Reading the interface of a minibinder for YbeY

Target, endoribonuclease YbeY from Caldalkalibacillus thermarum: MIKVQIQDNHALLEEQHVRLLEELVATAARILNLGEGEISITLVNEEEIRELNRQYRNKDRPTDVLSFPMYEAEEWPQVLKTGEYLMLGDIIISVPRARAQAKELGHSFERELGFLLVHGLLHLVGYDHQDEESAQRMFQKQEDILSAHRLFR

Starting binder: GKEEIIELLEELLKNPDLTPSERRQLERMKRKAKEGQKFYDRDGRPKVPGGPNRVFRRQLRRVLRRLRRQNRDNPELRRIVRALEELLRRLQ

Co-folded model of the target and the binder:
Amino acid sequence: MIKVQIQDNHALLEEQHVRLLEELVATAARILNLGEGEISITLVNEEEIRELNRQYRNKDRPTDVLSFPMYEAEEWPQVLKTGEYLMLGDIIISVPRARAQAKELGHSFERELGFLLVHGLLHLVGYDHQDEESAQRMFQKQEDILSAHRLFR
Amino acid sequence: GKEEIIELLEELLKNPDLTPSERRQLERMKRKAKEGQKFYDRDGRPKVPGGPNRVFRRQLRRVLRRLRRQNRDNPELRRIVRALEELLRRLQ
Repeated sequence: MIKVQIQDNHALLEEQHVRLLEELVATAARILNLGEGEISITLVNEEEIRELNRQYRNKDRPTDVLSFPMYEAEEWPQVLKTGEYLMLGDIIISVPRARAQAKELGHSFERELGFLLVHGLLHLVGYDHQDEESAQRMFQKQEDILSAHRLFR
Repeated sequence: GKEEIIELLEELLKNPDLTPSERRQLERMKRKAKEGQKFYDRDGRPKVPGGPNRVFRRQLRRVLRRLRRQNRDNPELRRIVRALEELLRRLQ
């Protein structure tokens, strides 16, 4: 079971959305066969995520999600073998950016929020989309997780 | 900052009362402090920023709390734990 720590200092989400994030992490953990561990999710406004981008990237552009993994992709076989407590890492989501993107893409806020969380989580566990094959594997896994919650494209 | 955390983690790793799991986690924490924490934006490209994250800090606090309870009469450990707790407080 992956413990979910959510910080929403500006009350950007309603309780139903917080529950959705927790349920998505539980579903992802089941699908990915993860043991016990922890993930941190921080909900921020655009100013806050721009500040974080400046602090950590020394460049800025608006972004919708940042992920800070504790594990490199190549470490995962050994991590799973030891069965250690999983310190997955942090995901930071800009809620206003997610709302704007849902509108631009013509789908629900819940779908966009869930996508950003799942996308960030998959990066924490070593997925990437740098080439066509890895992108396909990652996107299929995202769809498997999101579809379990009826979050359609 | 970063040098202080690494030095204190190295001292903590000498403690024989660490469980194997805790030892692996502390070694990982030390490595992340030395190398900086990678992060990904939506495009998934690795970047090299510095700094510990909330999961790192939370797990370190749990380990420190356990060691403090198990080693109440160890002044050297108490000093290390206190110094790390102070550094973690400043990072919040």

The site on the target includes a strand and adjoining loop running from V65 to E72, helices bearing Y56, E75 and H119, and a loop bearing Y85 and M87. The binder meets it with its second and third helices and the strands and loops between them. All structures, and all verdicts on whether binding rises, falls or holds, are computed rather than measured. Residues belong to the binder unless assigned to the target.

The first mutant combines R24K, R42K and K47H. R24 and R42 form salt bridges with target E84 and D64 respectively, while K47 has no steady contact. How does the computed favourability of binding change?

Prediction: It is essentially unaffected, so the starting binder remains the running best. K24 only grazes the target, as does H47. K42 keeps the bridge to target D64, suggesting that lysine can supply the positive charge here.

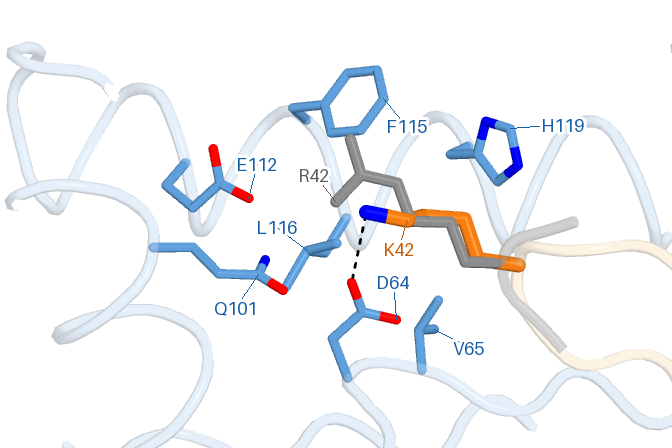
R42K near target D64, V65 and H119, with the old side chain gray, the new one orange and target residues blue. Here and below, any dashes link polar atoms that lie close in one sampled model; a bond that most other predictions lack is treated as absent in the text.

Next come P46V, K47Q and R69E. Loop residue P46 brushes target Q130, and the other two make no lasting contact. Is this mutant predicted to be the better binder?

Prediction: Yes, and all three mutations carry forward. None of the new side chains holds a steady contact. R54 gains a hydrogen bond to target T42, but it also does so in the previous mutant, so the contacts leave the gain unexplained.

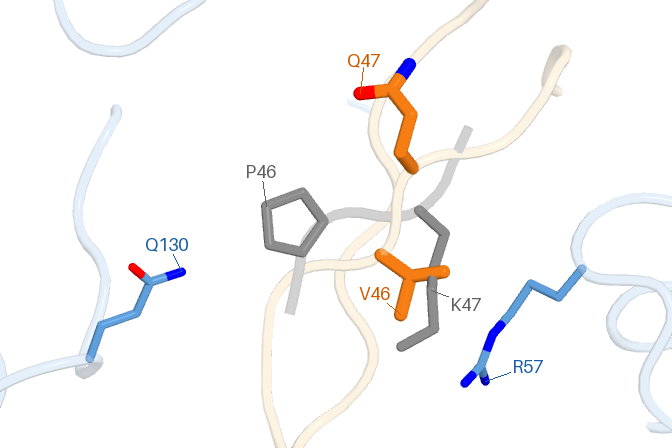
K47Q and P46V with target R57 and Q130.

In the first strand, F39 lies against target Y56, R57 and F68. V46 is free, and loop residue P52 rests on target F68, D90 and I92. Is predicted binding lost with F39K, V46L and P52Q?

Prediction: Yes, it declines, and the mutant is set aside. K39 still packs on target Y56 and F68, and L46 reaches target R57, but Q52 loses the proline's contacts. Giving up a rigid ring and an aromatic one beside a largely hydrophobic patch may be the cost.

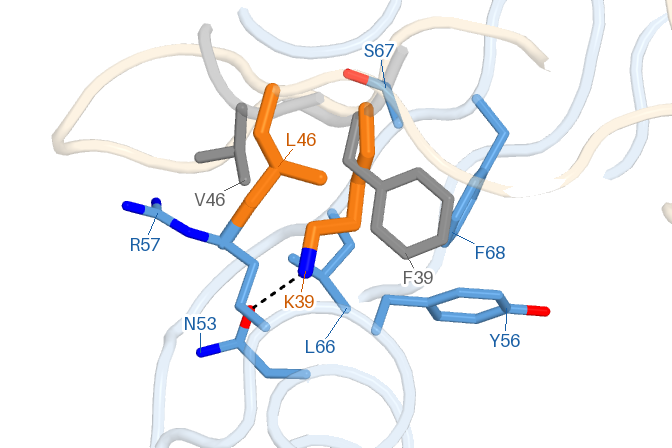
F39K and V46L with target N53, Y56, R57, L66 and F68.

R66, in the third helix, has no steady partner on the target. Is R66H expected to bind better than the running best, worse, or the same?

Prediction: Much better, and it becomes the running best. H66 packs on target Y85 and M87, and the binder shifts, bringing Q25 and M29 onto target M70. A compact ring probably suits these aromatic and sulfur-bearing neighbours better than a long, charged side chain.

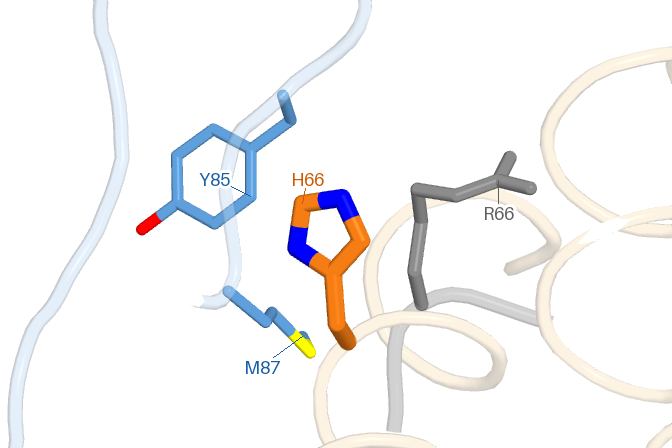
R66H with target Y85 and M87, the old binder overlaid on the new pose.

Q37, in the first strand, leans on target F68. Should we worry that Q37M might harm predicted binding?

Prediction: No, it seems to leave binding alone, and it is not adopted. M37 leans on the same ring, so a less polar side chain apparently adds little.

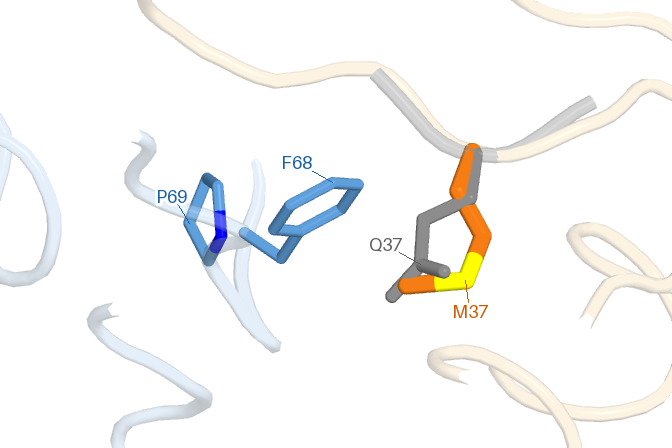
Q37M beside target F68 and P69.

R68 sits in the third helix without a lasting target contact. What does R68A do to the computed favourability of binding?

Prediction: It stays about level, and R68 remains. Alanine makes no contact either, as fits a position outside the interface.

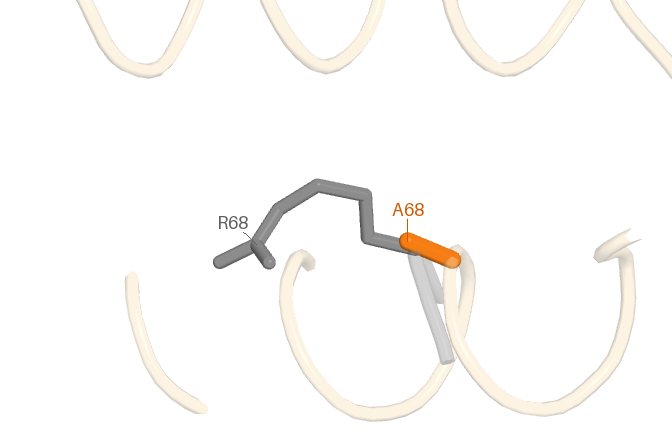
R68A, with no target residue near enough to draw.

Loop residue D43 hydrogen-bonds to target N58, while E7 and I80, in the first and last helices, have no steady target partners. Do E7R, D43N and I80T make a better predicted binder?

Prediction: No, a comparable one, and the running best stands. N43 only skims target H129, and R7 and T80 remain unengaged. A new salt bridge from D41 to target R61 may offset the lost hydrogen bond.

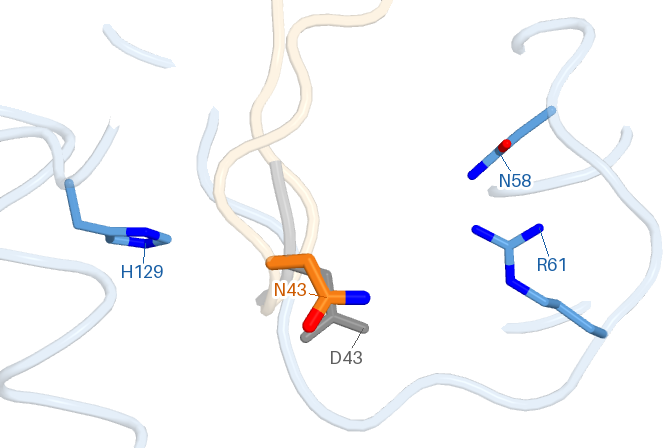
D43N with target N58, R61 and H129.

In the running best, F39 packs against target L66 and F68. Does F39Y cost any predicted binding?

Prediction: No, it is preserved, and F39 stays. Tyrosine keeps that packing and adds a hydrogen bond to target N53. The bond may earn little because polar groups must shed water to pair up.

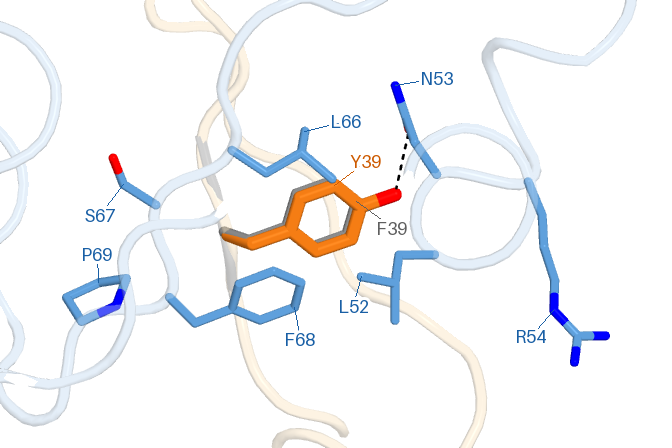
F39Y with target N53, L66 and F68.

V46 now touches target Y56, H66 rests on target Y85 and M87, and E69 is free. With V46P, H66R and E69R, is modelled binding better, worse or the same?

Prediction: Far worse, and the mutant is dropped. None of the restored residues makes a steady contact, the pose moves, and Q25 and M29 leave target M70. Losing histidine is the likeliest cause, given the effect of R66H alone.

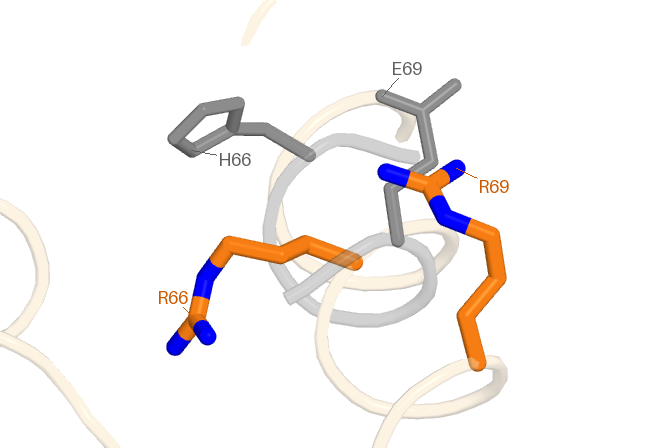
H66R and E69R, with the old binder overlaid on the new pose and no target residue near enough to draw.

K32, in the second helix, packs on target M70 and hydrogen-bonds to the backbone of target P69 and M70. Is K32I a threat to predicted binding?

Prediction: No, binding looks much the same, and K32 is retained. Isoleucine cannot form those bonds and hardly reaches target M70. Either the bonds are dispensable or new contacts, such as N53 with target Y56, compensate.

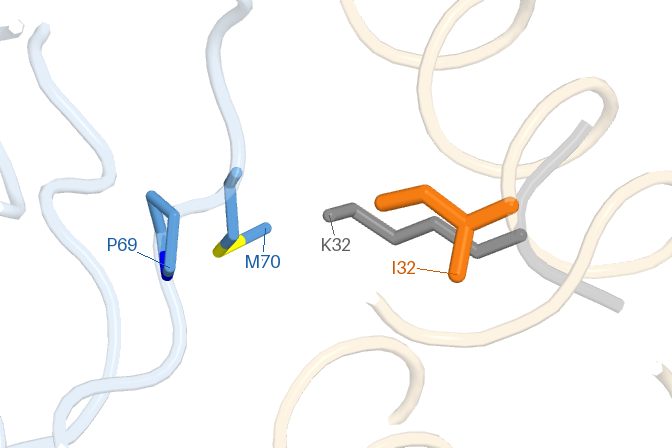
K32I beside target P69 and M70.

R24 and R45 form salt bridges with target E84 and E72 respectively, Q37 touches target F68, and P49, in the second strand, touches target Q55. How does computed binding respond to R24S, Q37M, R45P and P49I?

Prediction: It goes up, and all four mutations carry forward. S24 and P45 give up the bridges, M37 stays on target F68, and I49 packs on target Y56. Burying isoleucine against that ring is a plausible source of the gain, though no mutant isolates it.

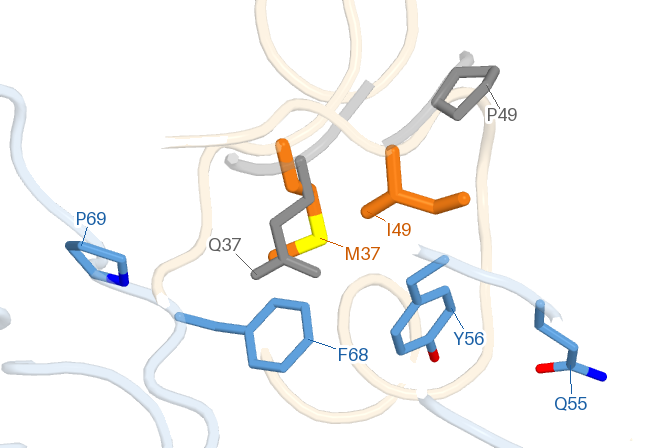
P49I and Q37M with target Q55, Y56, F68 and P69.

R28 packs on target M70 and Y71 and bridges to target E75, while R65 bridges to target E38. D43 grazes target H129, and I49 lies on target Y56. Do R28H, D43H, I49Q and R65Y give the better predicted binder?

Prediction: No, a far worse one, which is discarded. H28 keeps only a hydrogen bond to target E75, Q49 and Y65 lose contact, and H43 still grazes target H129. R31 also loses its bridge to target E75. Lost charge pairing and lost packing probably both contribute.

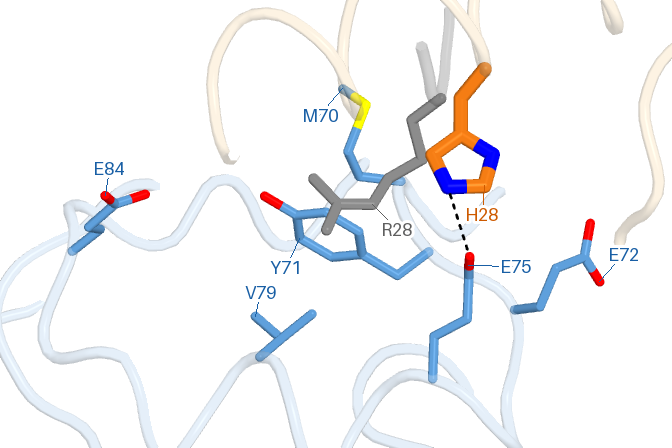
R28H with target M70, Y71 and E75.

Q47 now hydrogen-bonds to target R57, and I49 packs on target Y56. Q59, in the third helix, touches target M70 and hydrogen-bonds to target D90 and the backbone of target F68. Is predicted binding lost with Q47E, I49T and Q59D?

Prediction: Yes, it falls sharply, and the running best is unchanged. E47 and T49 disengage. D59 loses its hydrogen bonds and puts a negative charge near target D90, so repulsion probably adds to the damage.

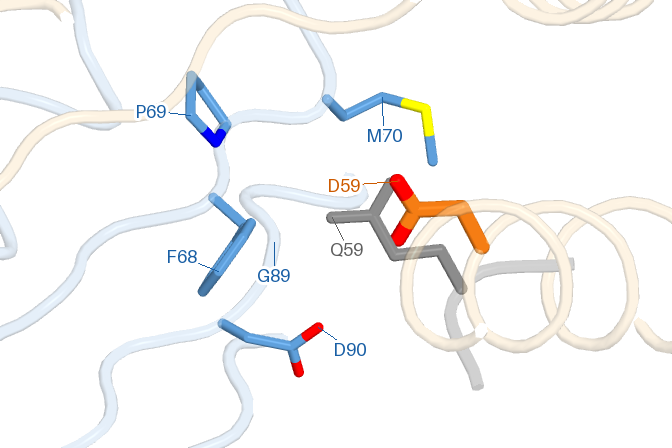
Q59D with target F68, M70 and D90.

K32 and Q59 both hydrogen-bond to the target backbone around P69. In the loop, D41 bridges to target R57, and R42 to target D64 and E112. Do K32D, D41L, R42H and Q59Y leave modelled binding better, worse or the same?

Prediction: Much worse, and none is kept. D32 loses contact, L41 packs on target L66, and H42 hydrogen-bonds to target D64, but the loop's salt bridges are gone. Y59 trades glutamine's bonds for one to the backbone of target G89, plus extra packing. The new contacts seemingly cannot replace the lost polar ones.

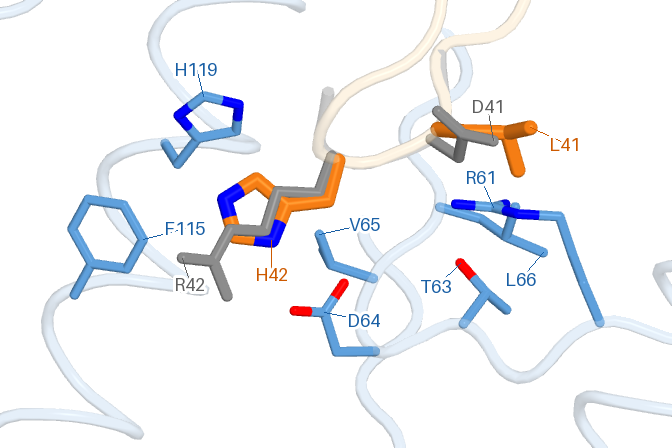
R42H and D41L with target D64, V65, L66, F115 and H119.

M37 and F39 both pack on target F68, K32 bonds to the target backbone, and Q59 bonds to that backbone and target D90. Should K32E, M37F, F39W and Q59R worry us about predicted binding?

Prediction: Yes, it worsens greatly, and the mutant is rejected. F37 and W39 still touch target F68, but E32 barely reaches the target. R59 bonds to the backbone yet loses target D90. The larger side chains may fit poorly, and E32 brings negative charge to an acidic region, but these effects cannot be separated.

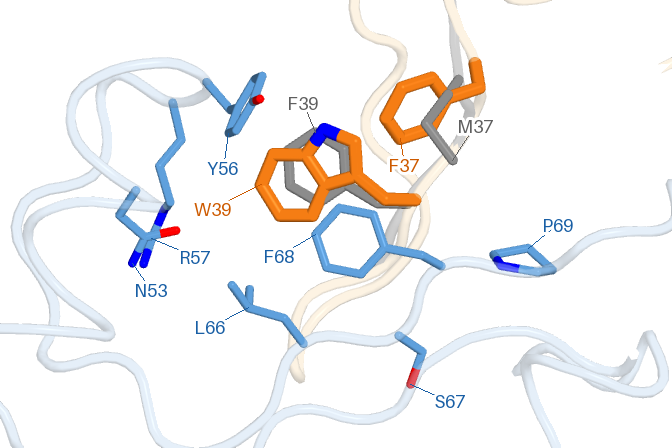
F39W and M37F with target Y56, L66, F68 and P69.

The best design overall is predicted to bind far better than the start, and carries R24S, Q37M, R45P, P46V, K47Q, P49I, R66H and R69E.

Final binder: GKEEIIELLEELLKNPDLTPSERSQLERMKRKAKEGMKFYDRDGPVQVIGGPNRVFRRQLRRVLRHLREQNRDNPELRRIVRALEELLRRLQ

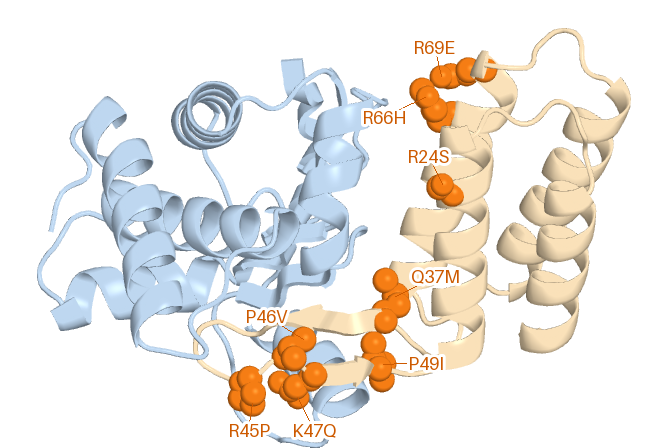
The final complex, with the target pale blue, the binder pale orange and side chains that differ from the start as orange spheres.

Against this target, the predictions most clearly favor histidine at 66, packed on target Y85 and M87. They also favor phenylalanine or tyrosine at 39 against target L66 and F68, beside Y40, whose backbone pairs with target S67. Mutants with several mutations point more tentatively to a hydrophobic residue at 49 on target Y56, glutamine at 59 near target D90, and positive side chains at 28, 42 and 65 facing target E75, D64 and E38. Position 68 tolerates alanine, 37 takes glutamine or methionine, and 32 takes lysine or isoleucine. The predictions argue against arginine at 66 and, less firmly, against polar residues at 49, acidic residues at 32 or 59, and bulky replacements for Q59.